Mutating a nanobody against a Kytococcus thioredoxin-like protein

The target is a Kytococcus protein annotated as a thiol-disulfide isomerase or thioredoxin. The site lies around its WCPPC motif and takes in nearby loops and a helix with exposed hydrophobic side chains. The binder is a 118-residue nanobody.

Target sequence: MSPLVRRRALLTLPGLLGLSALTACGDDSNSVTGRARGEGEAGYISGDGAVEQLPPEERRDPVTLTGKTLDGEEFDLAEVEEPVVVLNTWGSWCPPCIEEMPALQEFWEAHEGKDVLLLGLVQRDTVETAQAFLDSLEITYPNLADDGGATLRGLQGAAAATPTTLVLDEQRRIAARVSGPVDVSTLDGLVADVRAEQT

Starting nanobody: QVQLQESGGGLVQAGGSLRLSCAASGYISGIVRIGWYRQAPGKEREFVAAIYSSGLTIYADSVKGRFTISRDNAKNTVYLQMNSLKPEDTAVYYCAAVDEDPDLSDYWGQGTQVTVSS

This is the structural model for those sequences.
């Protein structure tokens, strides 16, 4: 019964200190994603996504979103009737965005025409390049063109990183945010939680 | 930094073929896409084709089935094989490389003229 205290002390200290020091240094450009300059809103996020989920009473004011589809049609979030809206920022230059797209397409195929709109928000690709890229991956959910950041202006700074996935509730408040790539089971769970609030 | 050098442009009759080359040098490990763009006089620059580091290829609708993009990793060179050329394909063709970091500007070559005579 004597060694119990020593084991707990050894396990908790070394790992935390080492990781903290590395993240403070404005990190290298040399990992698979490490040559991404951005540690903030301009770069992309690799690895498992970080999930933030807010109960209804902690959500901020409704977001706004307007723009044009890749076909040039006007889009306004205020006109969307689906109870849940999922927004995803991406660019074809973004390897973790590419990695998550099959999961987003799978999610869309399960939810299309029901209670959820999935909408891609193109970042730093032209309309023509984005369309060619989506076609090559057989992506069918709708997308808004990049307009130099004007589309993102109504999202309260919540979508600065790429990829970011936002789950909006019926009042168009941000109910959840995933920073970095998302998988189907996580997205299904977040959407199910929002839907349960509405019933 | 990355340098791109295009070659292989020239004059060709309609229905003919031409192969463009884009040789990349410098620090290329962050490059996720190399593509071809073209600009005809008085028009905006437009996308033609691109190849990703993964090997995925994409094409503008106007060139699908006629143009093929490929690469030779040993030579750090991307090729655009242009078949069934039309007078509408006449333009300056630019090679461009895109870094995974969105804060970095794209790298552009100097361009090579392609002229398709009827």
């Amino acid at each position: 019964m004597s060694p119990l205290v020593r084991r707990r002390a050894l396990l908790t200290l070394p790992g935390l200190l080492g990781l903290s020091a590395l993240t403070a240094c404005g990190d290298d450009s040399n990992s698979v994603t490490g040559r991404a300059r951005g540690e903030g809103e301009a770069g992309y996020i690799s690895g498992d996504g970080a999930v933030e989920q807010l109960p209804p009473e902690e959500r901020r004011d409704p977001v706004t979103l307007t723009g044009k589809t890749l076909d040039g049609e006007e889009f306004d979030l205020a006109e969307v009737e689906e109870p849940v809206v999922v927004l995803n920022t991406w660019g074809s230059w973004c390897p973790p965005c590419i990695e998550e797209m099959p999961a987003l397409q799978e999610f869309w195929e399960a939810h299309e025409g029901k209670d959820v709109l999935l909408l891609g928000l193109v970042q730093r690709d032209t309309v023509e390049t984005a369309q060619a890229f989506l076609d090559s991956l057989e992506i069918t959910y709708p997308n808004l063109a990049d307009d130099g950041g004007a589309t993102l202006r109504g999202l309260q700074g919540a979508a600065a990183a790429t990829p970011t996935t936002l789950v909006l509730d019926e009042q168009r408040r941000i109910a959840a945010r995933v920073s970095g790539p998302v998988d189907v089971s996580t997205l299904d769970g977040l959407v199910a939680d929002v839907r349960a609030e509405q019933t | 930094q990355v340098q791109l050098q295009e070659s292989g442009g020239g004059l060709v009759q309609a229905g003919g073929s031409l192969r463009l080359s884009c040789a990349a040098s410098g620090y290329i490990s962050g490059i996720v896409r190399i593509g071809w763009y073209r600009q005809a006089p008085g028009k905006e620059r437009e996308f033609v084709a691109a190849i990703y580091s993964s090997g995925l290829t994409i094409y503008a609708d106007s060139v699908k089935g006629r143009f093929t993009i490929s690469r030779d990793n040993a030579k750090n060179t991307v090729y655009l094989q242009m078949n069934s050329l039309k007078p509408e394909d006449t333009a300056v063709y630019y090679c461009a490389a895109v870094d995974e970091d969105p804060d970095l500007s794209d790298y552009w070559g100097q361009g090579t003229q392609v002229t398709v005579s009827s």

All structures and effects described here are computational predictions, with nothing measured. Numbering runs sequentially along each chain and follows no antibody scheme.

At the start, the binder's CDR1 meets target S92, W93 and D125. CDR2 lies against target S92, A132, F133 and L137, while CDR3 reaches target R37, G43, Y44, W93 and R124. Each step mutates the best design so far, which I call the template. Mutated residues always belong to the binder.

1. R33->L in CDR1 is predicted to weaken binding. The arginine hydrogen-bonds to target S92 and forms a salt bridge with target D125, whereas the leucine variant cannot be placed reliably. Leucine is shorter and has no polar group, so it probably loses an anchor here. The starting design remains the template.

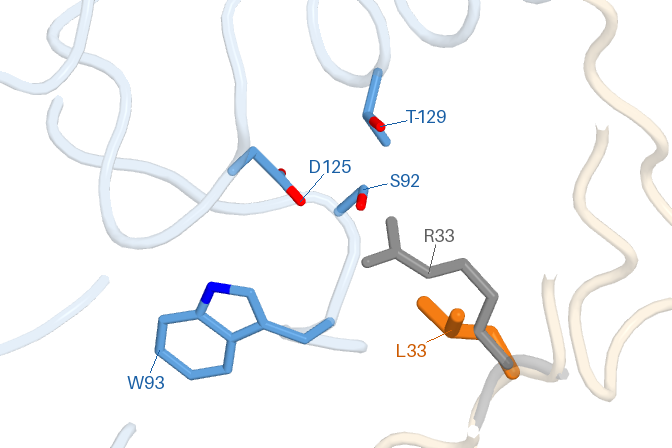
R33->L overlaid on the template's pose, with the old side chain in gray, the new one in orange, and target S92, W93, D125 and T129 in blue. The close-ups each come from a single predicted structure, whose polar contacts are dashed; the discussion ignores those that don't recur across predictions.

2. With I28->L in CDR1 and Y52->P in CDR2, the predicted effect is strongly negative, and no dependable pose emerges. I28 has no consistent target contact, but Y52 hydrogen-bonds to target S92 and rests against S92 and F133. Proline removes the aromatic ring and hydroxyl and constrains the backbone. That makes it the likelier cause, though the pair cannot be separated.

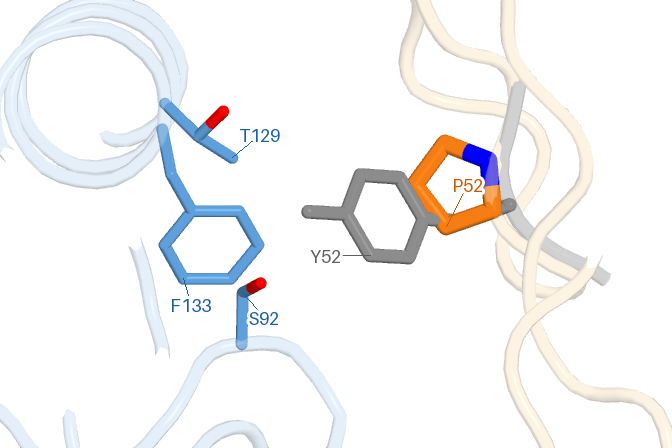
Y52->P overlaid on the template's pose, near target S92, T129 and F133.

3. S105->E in CDR3 leaves predicted binding about the same. The serine makes no lasting contact, while the glutamate, in a shifted pose, lies against target V5 and R6 near the N-terminus. An acid beside an arginine looks attractive, but it brings no clear gain, and the template keeps serine.

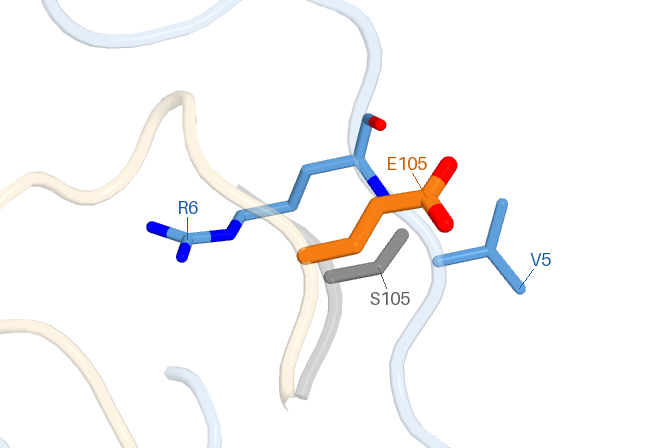
S105->E with target V5 and R6, the old binder overlaid on the new pose.

4. R33->Y in CDR1 together with S53->L in CDR2 is predicted to strengthen binding greatly. The nanobody adopts a different pose. Y33 keeps the hydrogen bond to target S92 and gives up the D125 salt bridge, but now packs against target S92 and F133. L53 touches target T33 and G34, where the serine had no regular partner. A ring that both packs and hydrogen-bonds plausibly suits this partly polar patch, although this step cannot divide the credit. The double mutant becomes the template.

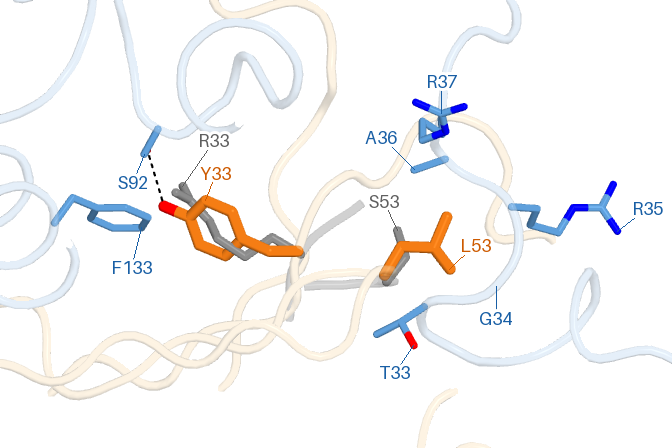
R33->Y and S53->L with target T33 to R37, S92 and F133, the old binder overlaid on the new pose.

5. For D106->P in CDR3, the predicted effect is positive. Neither residue holds a contact with the target, but the pose shifts. The backbone of binder Y59 gains a hydrogen bond to target S136, and binder V98 settles against target W93. Meanwhile binder I28, I34 and L53 lose their contacts with target S31, V32 and T33. Proline may act indirectly by restricting the shape of CDR3. It joins Y33 and L53 in the template.

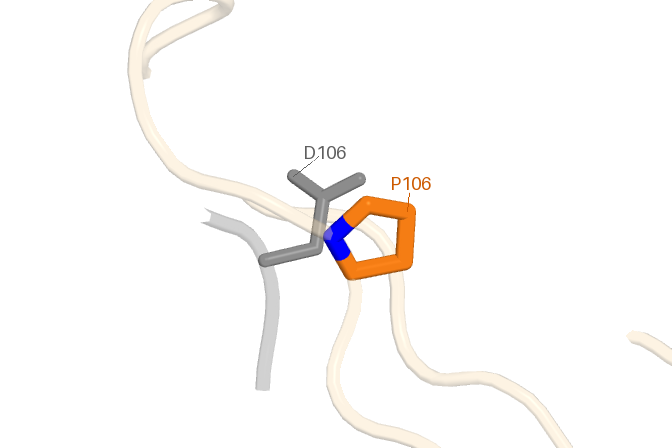
D106->P, with no target residue near enough to be drawn.

6. Y33->V is predicted to weaken binding sharply. The tyrosine hydrogen-bonds to target S92 and packs against S92 and F133, while the valine variant has no trustworthy pose. A short, branched side chain presumably cannot span that distance, and it has no hydroxyl to offer. Y33 stays.

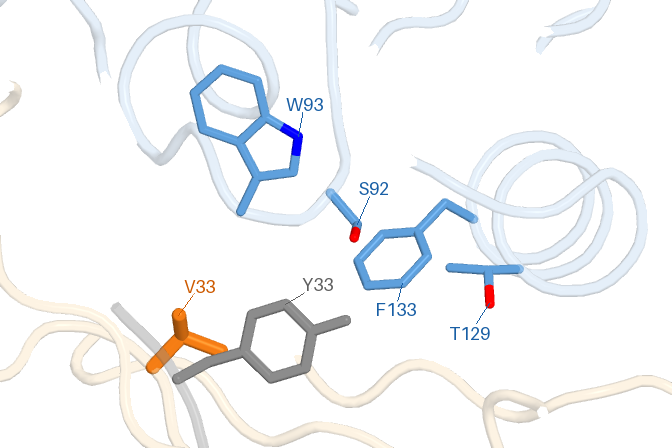
Y33->V among target S92, W93, T129 and F133.

7. Trimming CDR2 with I58->V has a negative predicted effect. Isoleucine covers F133, S136 and L137 on the target's helix. In the shifted pose, valine touches A132, F133 and S136 but no longer reaches L137. The extra carbon of isoleucine seems to matter for filling this hydrophobic surface, so the template retains it.

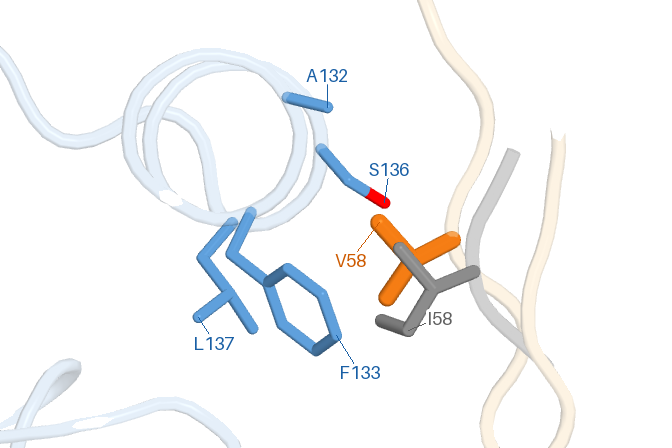
I58->V against target A132, F133, S136 and L137.

8. D99->E and D101->E, both in CDR3, are predicted to weaken binding considerably. D99 forms a salt bridge with target R37, while E99 pairs with R7 instead. Position 101 goes from brushing target G40, E41 and G43 to brushing R7. Between them, binder E100 loses its packing against target A42 and Y44 and its backbone hydrogen bond with G43. The charges are unchanged, so the added length probably pulls the loop out of register, though either mutation could be responsible.

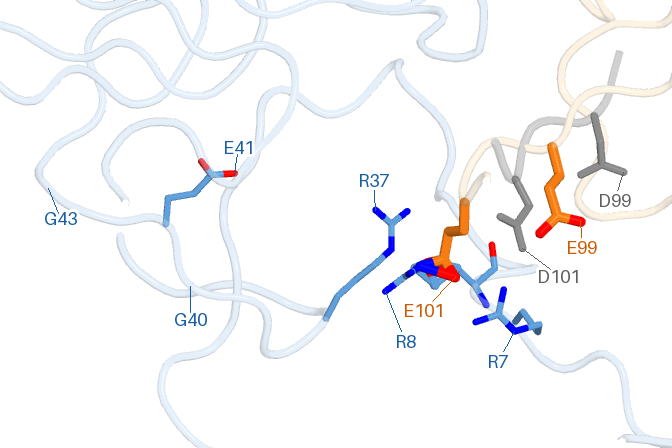
D99->E and D101->E with target R7, R8, R37, G40, E41 and G43.

9. The CDR3 pair P102->I and L104->V has a large negative predicted effect. In a shifted pose, isoleucine still packs against target W93 and R124, as proline does, and adds a backbone hydrogen bond to R124. Valine loses the leucine's faint contact with target R37. These contacts do not explain so large a drop. Losing proline's backbone constraint is one possibility, but neither mutation is tested alone.

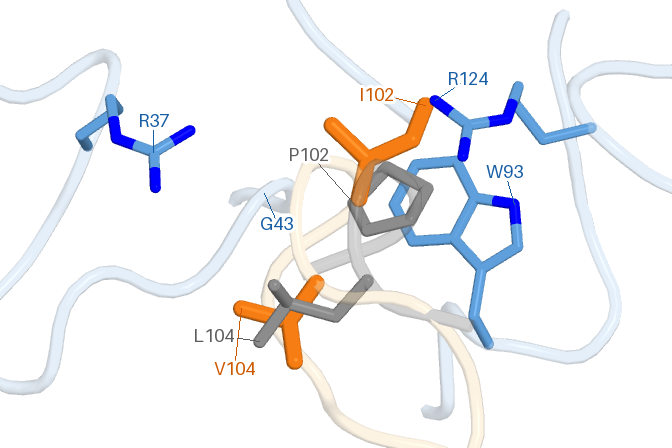
P102->I and L104->V with target R37, G43, W93 and R124.

10. L53->H makes little difference to predicted binding. The pose moves, but neither leucine nor histidine keeps a contact with the target. Since the current template can do without leucine here, Y33 looks like the more important half of step 4. L53 is retained.

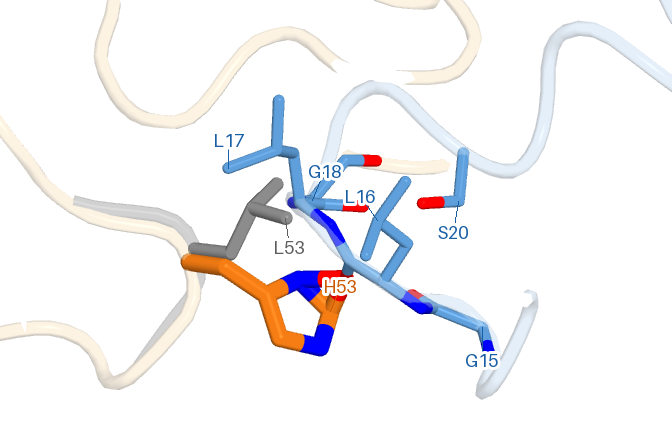
L53->H with target G15 to G18 and S20, the old binder overlaid on the new pose.

11. For I28->A with S29->Q in CDR1, the predicted effect is roughly neutral. Where I28 has no steady partner, A28 makes a backbone-to-backbone hydrogen bond with target A36. Q29 lies against target A36 and R37, whereas the serine only grazes R37. The pose shifts, and the added contacts bring no net benefit, so neither mutation is carried forward.

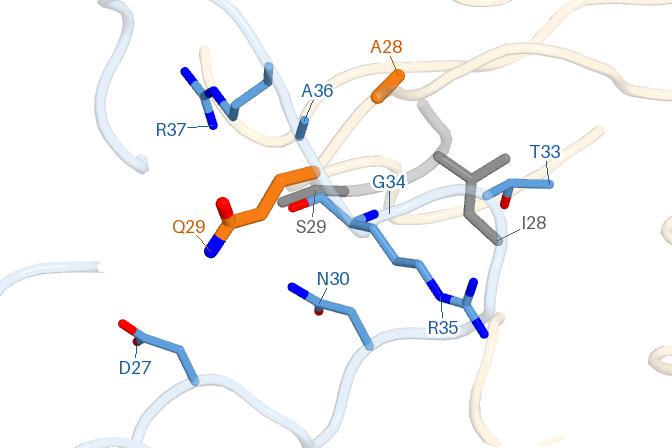
I28->A and S29->Q beside target D27, N30 and T33 to R37.

12. P102->E is predicted to weaken binding by a wide margin. Proline sits against target W93 and R124, while glutamate touches G43 and R124 and leaves the tryptophan. As the pose shifts, binder Y52 also loses target P95. Even with an arginine nearby, a flexible acid appears to be a poor substitute for a compact, rigid ring.

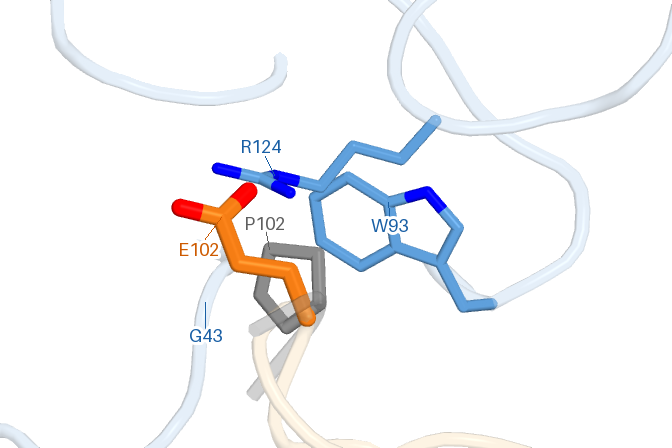
P102->E with target G43, W93 and R124.

13. Combining Y52->R in CDR2 with D99->G in CDR3 gives a strongly negative predicted effect and no reliable placement. In the template, Y52 hydrogen-bonds to the backbone of target S92 and packs against target P95, I98 and F133, while D99 pairs with target R37. Arginine brings a charge to a hydrophobic patch, and glycine removes a salt bridge. Either could account for the loss.

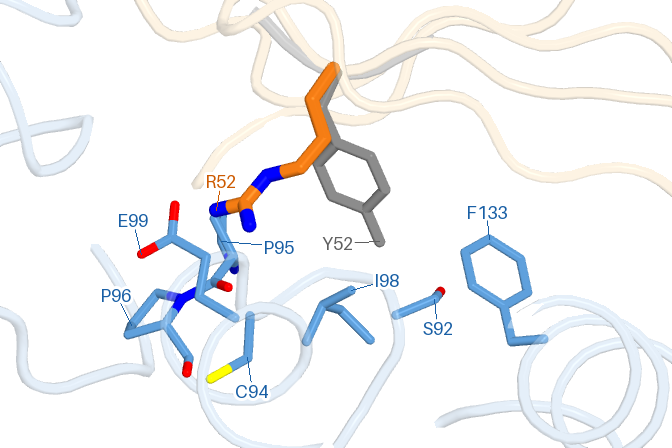
Y52->R overlaid on the template's pose, with target S92, C94, P95, P96, I98, E99 and F133.

14. After G30->Q in CDR1, predicted binding is essentially unchanged. Glycine only skims target R37, and glutamine finds no lasting partner in the shifted pose. This position seems to lie at the margin of the interface, where a longer side chain is tolerated. The template keeps glycine.

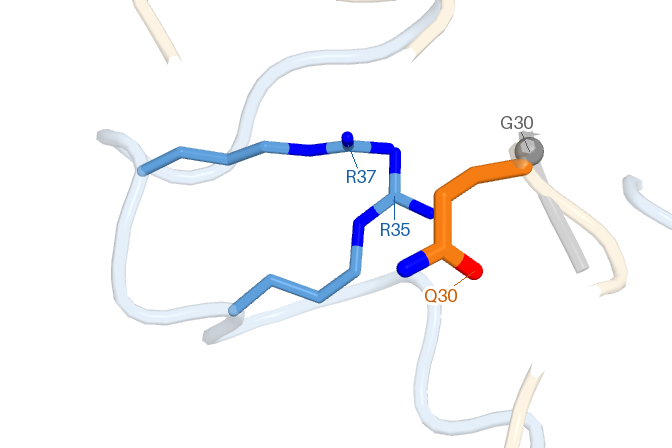
G30->Q near target R35 and R37, the old binder overlaid on the new pose.

15. L53->Y is predicted to weaken binding. Unlike the leucine, tyrosine packs against target T33 and P95. The pose shifts, and binder I34, R71 and N73 pick up target V32, T33 and S31, respectively. The added contacts do not explain the loss. Since histidine is tolerated here, the larger ring may be forcing a less favorable fit.

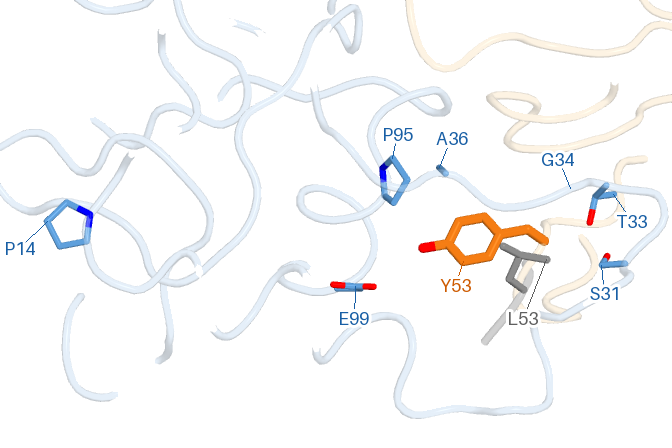
L53->Y with target P14, S31, T33, G34, A36, P95 and E99.

16. The predicted effect of S29->W is negative. In place of serine's light touch on target R37, tryptophan lies against target S29, R35 and R37 and makes a backbone hydrogen bond to R37. Binder Y27, I28 and G30 also gain contacts along that stretch as the pose shifts. The contacts give no clear reason for the decline, though this polar, glycine-rich part of the target may be flexible and costly to hold in place.

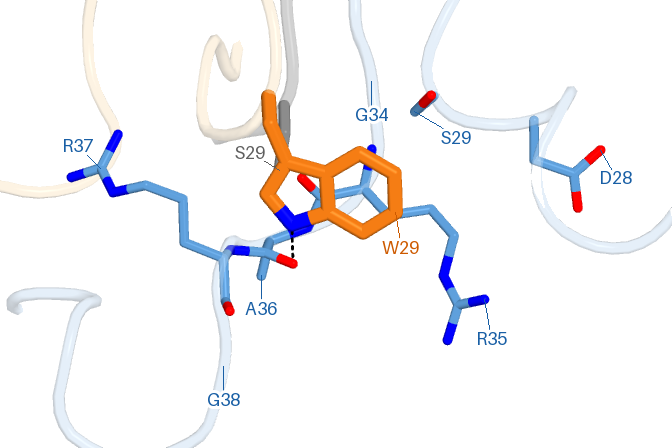
S29->W with target D28, S29 and G34 to G38.

17. Y33->L is predicted to weaken binding substantially. In a shifted pose, leucine only just reaches target S92, and both the tyrosine's hydrogen bond and its packing against F133 are gone. Together with steps 1 and 6, this suggests that hydrophobicity alone is not enough. Position 33 appears to need reach and a hydrogen-bonding tip.

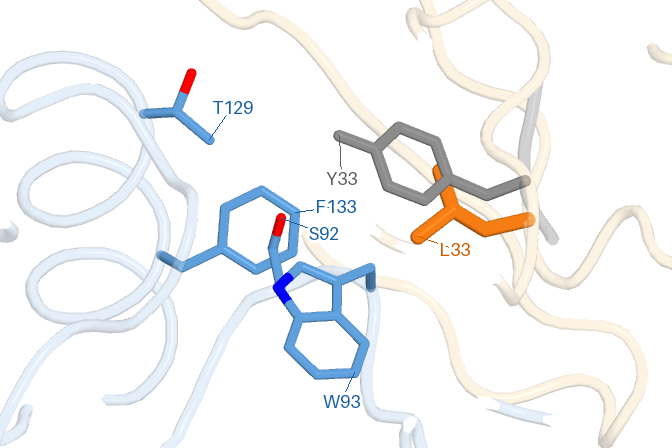
Y33->L among target S92, W93, T129 and F133.

18. I28->W in CDR1 plus P102->W in CDR3 has a strongly negative predicted effect. Position 28 has no stable contact before or after. W102 still packs against target W93 and R124, but the pose shifts and binder E100 loses its backbone hydrogen bond with target G43. Although the mutations come together, the result fits steps 9 and 12 in suggesting that proline supports the shape of CDR3.

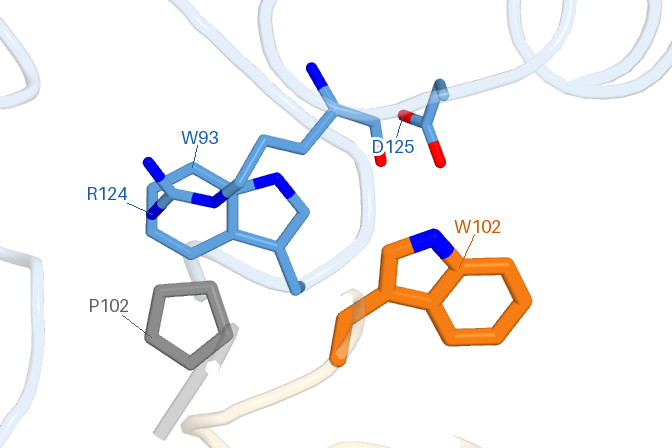
P102->W with target W93, R124 and D125, the old binder overlaid on the new pose.

The best design overall is the template from step 5, carrying R33->Y, S53->L and D106->P. It is predicted to bind much more strongly than the starting nanobody, and its interface is modelled with confidence.

Final nanobody: QVQLQESGGGLVQAGGSLRLSCAASGYISGIVYIGWYRQAPGKEREFVAAIYLSGLTIYADSVKGRFTISRDNAKNTVYLQMNSLKPEDTAVYYCAAVDEDPDLSPYWGQGTQVTVSS

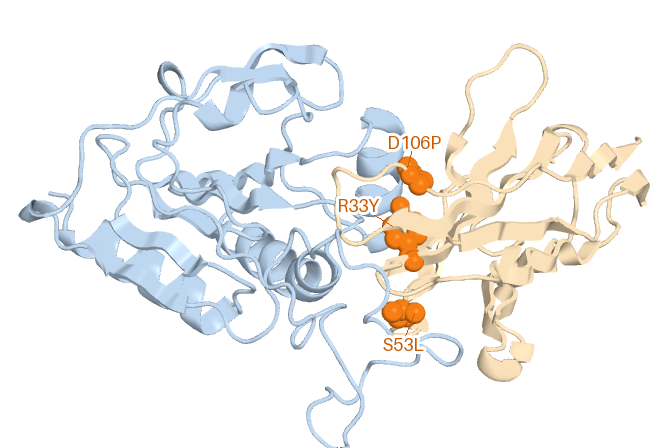
The whole final complex, with the target in pale blue, the binder in pale orange and the side chains that differ from the start as orange spheres.

For this target, the predictions favor aromatic side chains that can also hydrogen-bond around target S92 and F133. Binder Y33 has the clearest support. Y52 plays a similar part and extends to target P95 and I98, although it is only ever mutated in pairs. Position 58 prefers isoleucine to valine against target F133, S136 and L137, and binder V32 and V98 cover target W93.

In CDR3, the predictions favor proline at 102 against target W93 and R124, and proline at 106, apparently for loop shape. They also favor leaving the acidic stretch intact, with binder D99 paired to target R37, E100 lying along target A42 to Y44, and D103 paired to target R124. Binder E46 and D61 sit near the like charges of target E128 and D135, but no step tests them.

The changes to avoid, on these predictions, are aliphatic residues at 33, replacement of P102, lengthening D99 and D101 together, and bulky rings such as tryptophan at 29 or tyrosine at 53. Extra contacts with the target's N-terminal stretch are not enough by themselves to improve predicted binding.